A binder for this site on an alcohol dehydrogenase from Bacteroidota has a mixed surface to satisfy. Nonpolar side chains sit among charges of both signs and loops with exposed backbone, so covering a greasy patch can also bury a polar group that needs a partner. The binding effects described here, like the structures behind them, are computed predictions and have not been measured.

Target sequence: MIPKNATALVFDSTSKTFESKAVALEKAEEGETVVAILYTTICTSDLHTYCGRRPLDSPTILGHEIVGKIVHLPTTNTKDYTNQELALGDWVTWCVYAYEADDPMAQKGYPQKSTSLYKYGHHPFHHQELNGGFATHCVLKKGTAIFKLDPRLSLKEIAPLNCTHATIAGGIRLAGSLANQTVLIYGAGMLGLSAAAMISTLGAKQVILCDLNRERLVLAKKFGADLILDSQLTTAEKKQILLESNLSLDVVIDTTGIPAVMEEGIELLSIGGISVWIGAVFNQPPTAINAEMVVRKLVTIKGLHNYIPEDLATAIQFLTRYHTRFPFEDLVSAEFQLKDLADAFETASAGEHYRVGITPTSH

The starting design, an 85-residue minibinder with three helices: SEAEFERRKTLRRLRWYAQVGAEQVAAALAAGDLPGPGYRAYYERQQRILAAALALIDRLERDPGLSARQINRRYLLFLRRNFGY

Predicted structure:
Amino acid sequence: MIPKNATALVFDSTSKTFESKAVALEKAEEGETVVAILYTTICTSDLHTYCGRRPLDSPTILGHEIVGKIVHLPTTNTKDYTNQELALGDWVTWCVYAYEADDPMAQKGYPQKSTSLYKYGHHPFHHQELNGGFATHCVLKKGTAIFKLDPRLSLKEIAPLNCTHATIAGGIRLAGSLANQTVLIYGAGMLGLSAAAMISTLGAKQVILCDLNRERLVLAKKFGADLILDSQLTTAEKKQILLESNLSLDVVIDTTGIPAVMEEGIELLSIGGISVWIGAVFNQPPTAINAEMVVRKLVTIKGLHNYIPEDLATAIQFLTRYHTRFPFEDLVSAEFQLKDLADAFETASAGEHYRVGITPTSH
Amino acid sequence: SEAEFERRKTLRRLRWYAQVGAEQVAAALAAGDLPGPGYRAYYERQQRILAAALALIDRLERDPGLSARQINRRYLLFLRRNFGY
């Protein structure tokens, strides 16, 4: 059943306000899928935009950590990205972007860097397009990778899949095999907890999580962290702890994007180590690398911006198999209705919740 | 002492980041060729934060009782408040 109108909360960065807009739904184009949004979570990137830490050049429907229920399918697209049959009423998530399969960047294996990329929760609202998560419905463009979900999973567990968990799955793909490896994760936010949990299921020898917040570090042990480190320790002190523990550091995953932290990670790597940089998505001072150290230690450094559809598939398989092992549902610790979105953003910006959830329809 | 050496090394490194960052932001604003709408406000906010970072580092340097760990902690908390890390 498709209503005549959807409701969207459109963010204007100049006034720092959300405005409720009615948007006609009868204008879905050929090849588009329409979903009724079941749940959205406020992601760190939404907060960066809200708080002015990220530029936004037009009014936008924010939100990209989403789960929806199919209310309209195109006549020719009856399967999800993994060849499962799609039907009305199915629970789905989708990659945070649409792309053209014949785009030269997609052909090189970088669909998330396509020249005509359409990004959910970021694309402008000036043609009344339903392209973000803080709305009652979303219209999925042709070229969106859609994934059918197990409706036995909770909405709170599912919503972070298509941003947080998919991003970490991408980072792990870049890191390579983690069997019998010692891994250091910088940052114990949502990305860090996702990384610890995923890596702990992949045969890692040791999973180490580093953060400034002690409460986050203690919680990380429930998400597969074997060792926790205080970020305030100097590099020399961290190096000594690794030596005393007889640990050779094989992999670093940075979720912070802080130059000093990324430099430390390179210094702590053992011979043949790899550092994956995820958090460095803002203008910042240069990261100073000792090139001789990189050469002599045979270090690899890889950057990840966004993810490919296969990474979301991996994240879904992980959550479906392991959701009872890790308390991901508990990380969504406040909920608001869509009409109260401004209060939800204020609550989320206070920094006391890993995630705040939004229900776009009445309970 | 070893502790004082680590303290001075830490302060020097943090000051370098803030100084270079401030120079980069000032250059971007002076060039006037910004990537798009909203970038002026974005860089102006960063300029204010980097100036505050330099002021913080000056205060930390004037307190000889602070260890390298305590300096790291205060700077990381400053970054979290202002950059959302």

Every swap is made in the binder, and each variant is compared with the current lead, initially the starting design.

## Variant 1: positions 42, 61 and 72

What follows from changing tyrosine 42 to arginine, glutamate 61 to serine and asparagine 72 to arginine? Tyr42, in helix 2, lies against the target's Arg53, Arg54 and Pro55 and hydrogen-bonds to its Asn283 backbone. In helix 3, Asn72 bonds to the target's Gln232 backbone, while Glu61, in helix 2, has no steady partner.

Prediction: The combination is severely damaging, and no reliable complex emerges. Arg42 may be repelled by the target's arginines, but the swaps cannot be separated.

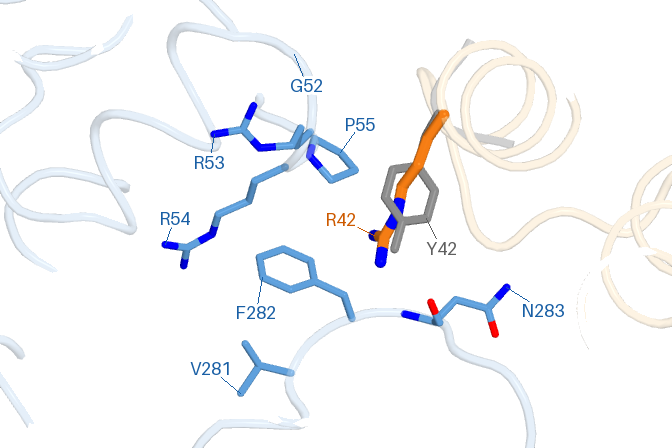
Tyrosine 42 to arginine near Arg53, Pro55 and Asn283, with the old side chain gray, the new one orange and target residues blue. These views use one predicted model apiece and draw its polar contacts as dashes; the text follows the consensus of the predictions, so the two can differ.

## Variant 2: positions 42 and 80

How does the binder fare with tyrosine 42 to phenylalanine and arginine 80 to alanine? Tyr42 bonds to the target's Asn283. Arg80, in helix 3, forms a salt bridge with the target's Asp211 but sits near its positive Arg216.

Prediction: It scores far below the current lead, with its placement uncertain. Losing the hydroxyl, the salt bridge or both could be responsible.

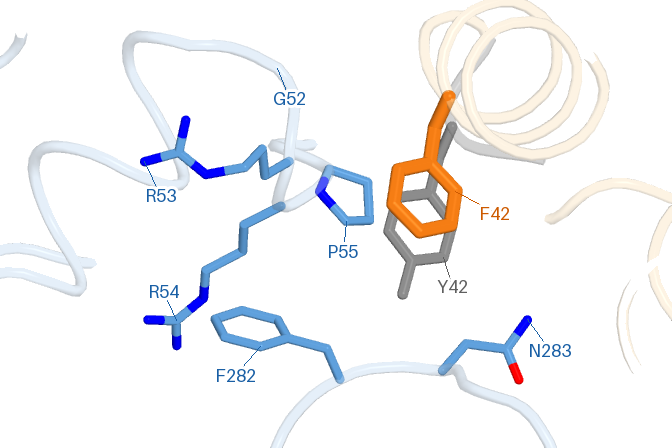
Tyrosine 42 to phenylalanine beside the target's Arg53, Pro55 and Asn283.

## Variant 3: positions 42, 69 and 84

What about tyrosine 42 to tryptophan, arginine 69 to glutamine and glycine 84 to proline? Tyr42 covers the target's Arg53 to Pro55, and Arg69, in helix 3, pairs with its Glu237. Gly84, in the tail, grazes its Thr44, His48 and Arg53.

Prediction: Binding is expected to be much weaker, and no dependable arrangement appears. A bulkier ring, a lost charge and a stiffer tail are all possible causes.

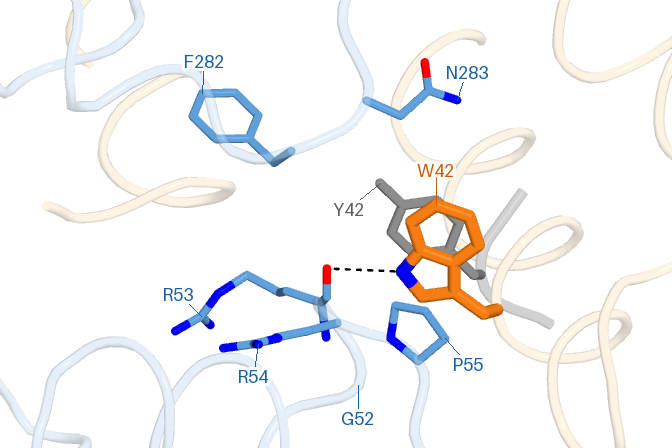
Tyrosine 42 to tryptophan beside the target's Arg53, Pro55 and Asn283.

## Variant 4: position 83

What does phenylalanine 83 to tyrosine do? Phe83, at the end of helix 3, only brushes the target's His48 and Arg53.

Prediction: The swap is advantageous, and this variant becomes the current lead. Tyr83 rests against the target's Phe282, and the binder's Tyr85 gains a hydrogen bond to Gln284, although its Gln46 loses one to Asn283. The hydroxyl may help settle the ring against this partly polar loop.

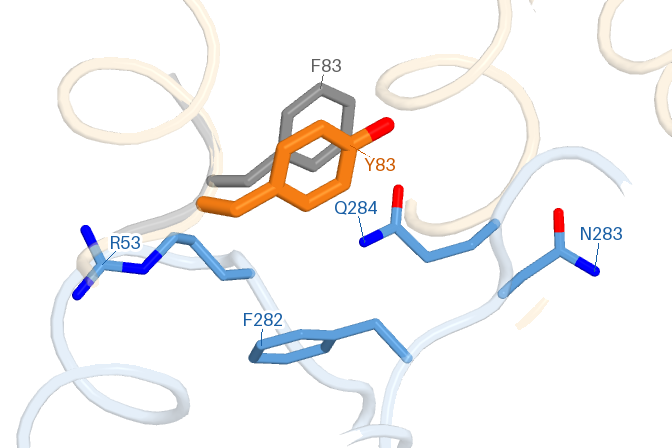
Phenylalanine 83 to tyrosine near the target's Arg53, Phe282 and Gln284.

## Variant 5: positions 42 and 85

What happens with tyrosine 42 to aspartate and tyrosine 85 to phenylalanine? Tyr42 lies along the target's Arg53 to Pro55. Tyr85, the terminal residue, contacts its Thr256 and Ile258 and bonds to Gln284.

Prediction: This pair scores far below the current lead. Asp42 scarcely reaches Arg53, and Phe85 keeps only Ile258, though the binder's Gln46 regains its bond to Asn283. Lost contact at either swapped position could explain the drop.

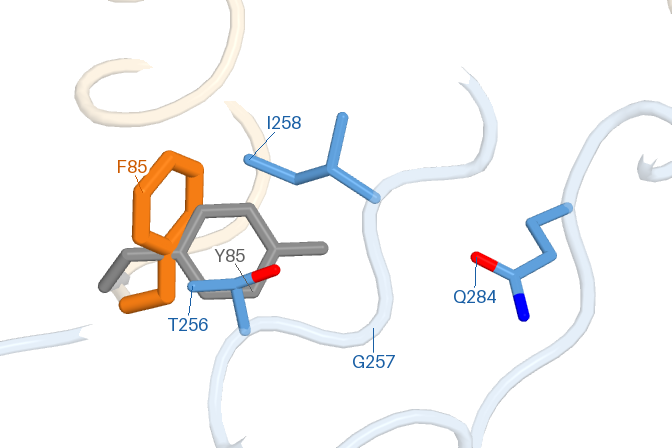
Tyrosine 85 to phenylalanine beside the target's Thr256, Ile258 and Gln284.

## Variant 6: position 72

What does asparagine 72 to arginine do alone? Asn72 touches the target's Gln232 and bonds to its backbone.

Prediction: The swap is tolerated with little change, so the current lead keeps Asn72. Arg72 bonds to the target's backbone at Ser231 and Leu233 and forms a salt bridge with Glu264. Repulsion from the target's nearby Lys238 may offset these gains.

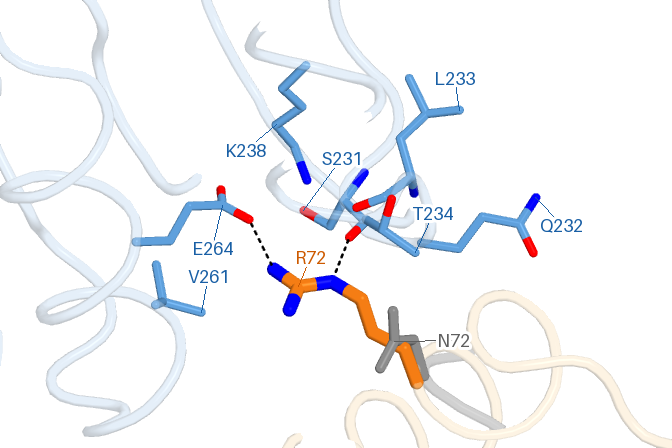
Asparagine 72 to arginine among the target's Ser231, Leu233, Lys238 and Glu264.

## Variant 7: positions 13 and 38

How do arginine 13 to tyrosine and glycine 38 to alanine fare together? Arg13, in helix 1, pairs with the target's Glu263 and bonds to its Ala260 backbone. Gly38, in helix 2, skims its Pro55.

Prediction: They are strongly damaging, leaving no trustworthy model of the complex. The lost salt bridge is a plausible cause, though it is not isolated.

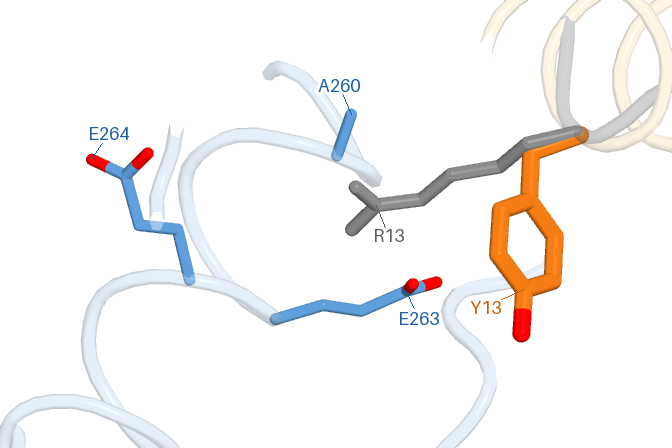
Arginine 13 to tyrosine near the target's Ala260, Glu263 and Glu264.

## Variant 8: position 72

What is the effect of asparagine 72 to histidine? Asn72 holds the target's Gln232 backbone through a hydrogen bond.

Prediction: The variant is modelled to bind much more weakly. His72 makes only faint contact with Ser231 and Gln232. Its rigid ring probably cannot reach the backbone as asparagine and the flexible arginine do.

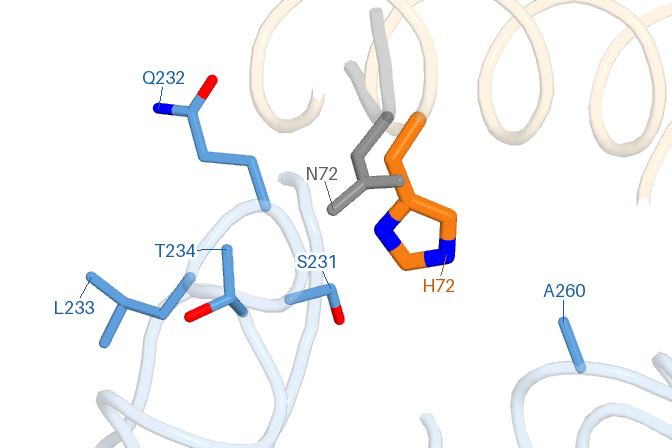
Asparagine 72 to histidine beside the target's Ser231, Gln232 and Leu233.

## Variant 9: positions 42 and 80

What comes of tyrosine 42 to glutamate with arginine 80 to methionine? Tyr42 contacts the target's Arg53 to Pro55 and Asn283. In the current lead, Arg80 sits near the target's Arg216 without its earlier salt bridge.

Prediction: The result falls far below the current lead, with no well-defined binding position. Both swaps look electrostatically sensible, and there are no reliable contacts to explain the loss.

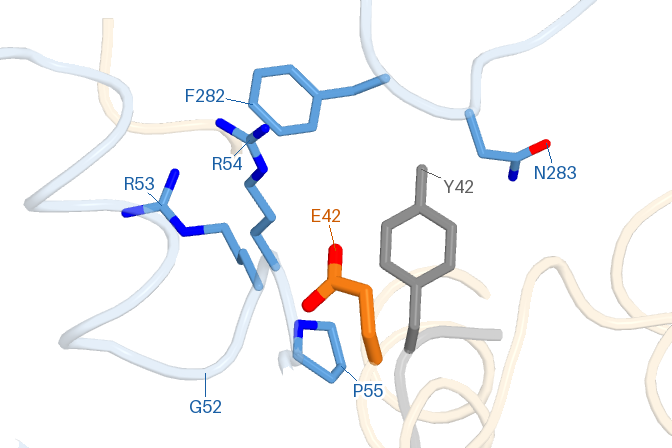
Tyrosine 42 to glutamate near the target's Arg53, Arg54 and Pro55.

## Variant 10: positions 25 and 82

What follows from valine 25 to histidine and asparagine 82 to glutamine? Val25, in helix 1, lightly touches the target's Asn283, and Asn82, in helix 3, grazes its Arg53.

Prediction: The pair is damaging. His25 gains a hydrogen bond to Asn283 and Gln82 stays peripheral, but the binder's Tyr85 loses Thr256 and Gln284. The disturbance to the tail may outweigh the new bond.

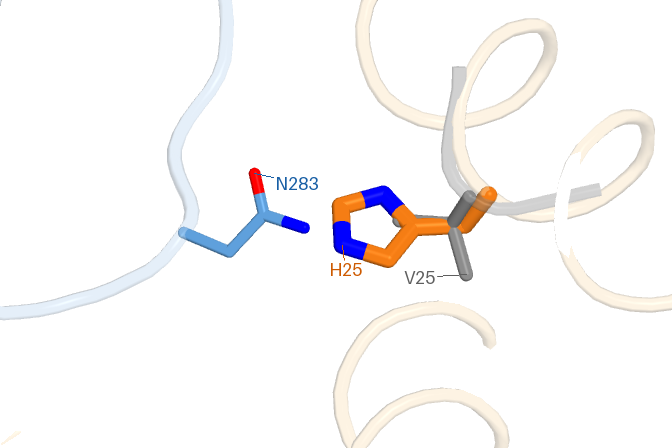
Valine 25 to histidine beside the target's Asn283.

## Variant 11: positions 38 and 80

What happens with glycine 38 to alanine and arginine 80 to tyrosine? Gly38 hardly meets the target's Pro55, and Arg80 lies close to its like-charged Arg216.

Prediction: Tighter binding is expected, and both swaps enter the current lead. Ala38 nestles against the target's Pro55, Leu56 and Asp57, with a backbone hydrogen bond to Asp57. Tyr80 bonds to Asp211 and leans on Leu212, plausibly suiting that mixed patch without repelling Arg216. Either swap may contribute, and Ala38's presence here points suspicion toward Tyr13 in variant 7.

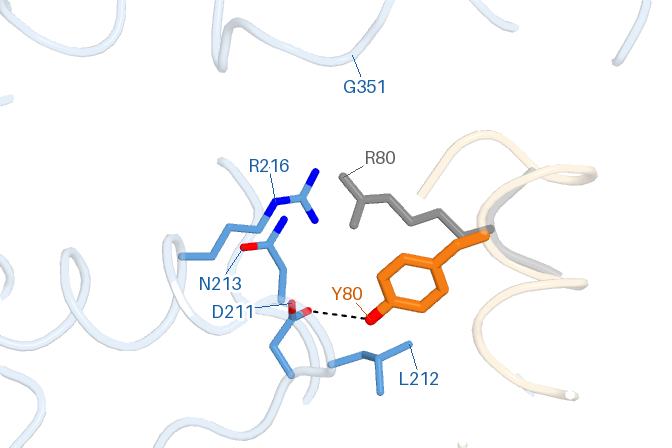
Arginine 80 to tyrosine among the target's Asp211, Leu212 and Arg216.

## Variant 12: positions 42 and 72

How does the binder respond to tyrosine 42 to alanine with asparagine 72 to arginine? Tyr42 spans the target's Arg53 to Pro55 and Asn283, while Asn72 bonds to its Gln232 backbone.

Prediction: This variant scores above the current lead and replaces it. Ala42 touches only Pro55, the binder's Gln46 gains hydrogen bonds to Asn283, and Arg72 again engages Ser231, Leu233 and Glu264. A small side chain may let helix 2 settle differently. Arg72 alone was neutral, but in an earlier lead, so the credit remains uncertain.

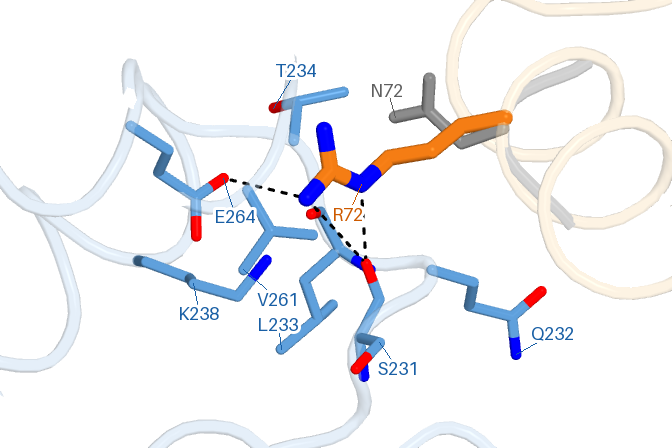
Asparagine 72 to arginine near the target's Ser231, Leu233 and Glu264.

## Variant 13: positions 14, 73 and 85

What about leucine 14 to phenylalanine, arginine 73 to tyrosine and tyrosine 85 to histidine? Leu14, in helix 1, has no steady partner, and Arg73, in helix 3, touches the target's Gln232. Tyr85 bonds to its Arg216, Thr256 and Gln284 and rests on Ile258.

Prediction: The trio is advantageous and is carried forward. Tyr73 adds contact with the target's Leu212, while Phe14 just grazes Ala260. His85 retains the backbone bond to Arg216 and lies against Thr256 and Ile258, but gives up the other hydrogen bonds. Better nonpolar coverage may account for the gain, though no swap is isolated.

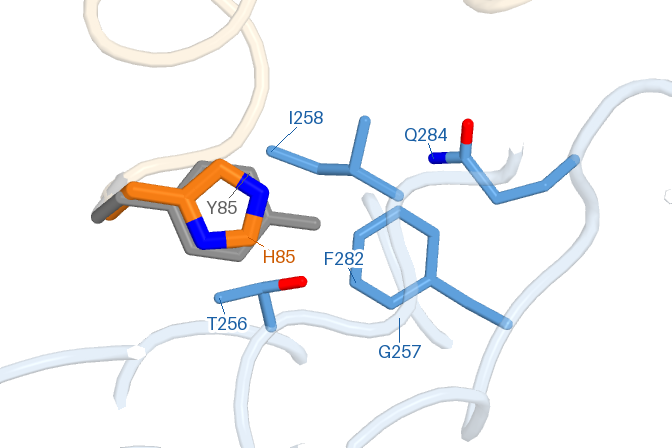
Tyrosine 85 to histidine beside the target's Thr256, Ile258 and Gln284.

## Variant 14: positions 13 and 14

What results from arginine 13 to tyrosine and phenylalanine 14 to alanine? Arg13 forms a salt bridge with the target's Glu263, and Phe14 brushes its Ala260.

Prediction: Binding is computed to be far weaker. Tyr13 hydrogen-bonds to Glu263, Ala14 has no steady contact, and the binder's Trp16, Gln46 and Leu76 lose interactions. A neutral bond may be a poor substitute for the charge pair, although Tyr13 is never tested alone.

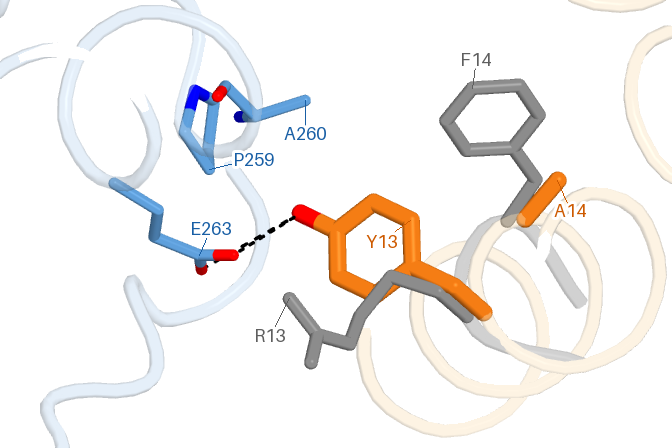
Arginine 13 to tyrosine and phenylalanine 14 to alanine near the target's Pro259, Ala260 and Glu263.

## What this target wants

The best design overall is variant 13, which scores far above the start and has a confidently predicted interface. It carries Phe14, Ala38, Ala42, Arg72, Tyr73, Tyr80, Tyr83 and His85.

Final sequence: SEAEFERRKTLRRFRWYAQVGAEQVAAALAAGDLPGPAYRAAYERQQRILAAALALIDRLERDPGLSARQIRYRYLLFLYRNYGH

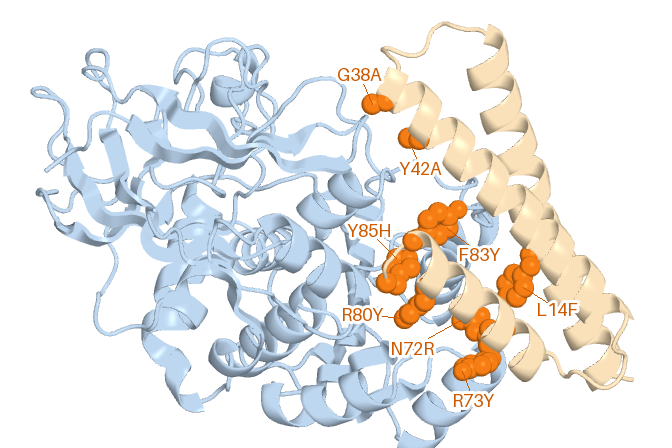
The final complex, with the target pale blue, the binder pale orange and side chains that differ from the start as orange spheres.

The predictions favor keeping the binder's Arg13 opposite the target's Glu263, with Trp16 and Tyr17 covering the nearby prolines. In helix 2, they favor small residues at 38 and 42 against the target's Pro55, and Gln46 bonding to its Asn283.

In helix 3, the favored design pairs Arg69 and Arg72 with the target's Glu237 and Glu264, and position 72 appears to need a side chain that can bond to the target's backbone. Tyr73, Leu76, Leu77, Leu79 and Tyr80 cover the target's Leu212 and Ile258, with Tyr80 also bonding to Asp211. Tyr83 meets the target's Phe282, and a polar ring at 85 lies against its Thr256 and Ile258.

The clearest thing to avoid is histidine at 72. The predictions also disfavor variants with tyrosine at 13, or with a charged residue, phenylalanine or tryptophan at 42, though those swaps always come with others.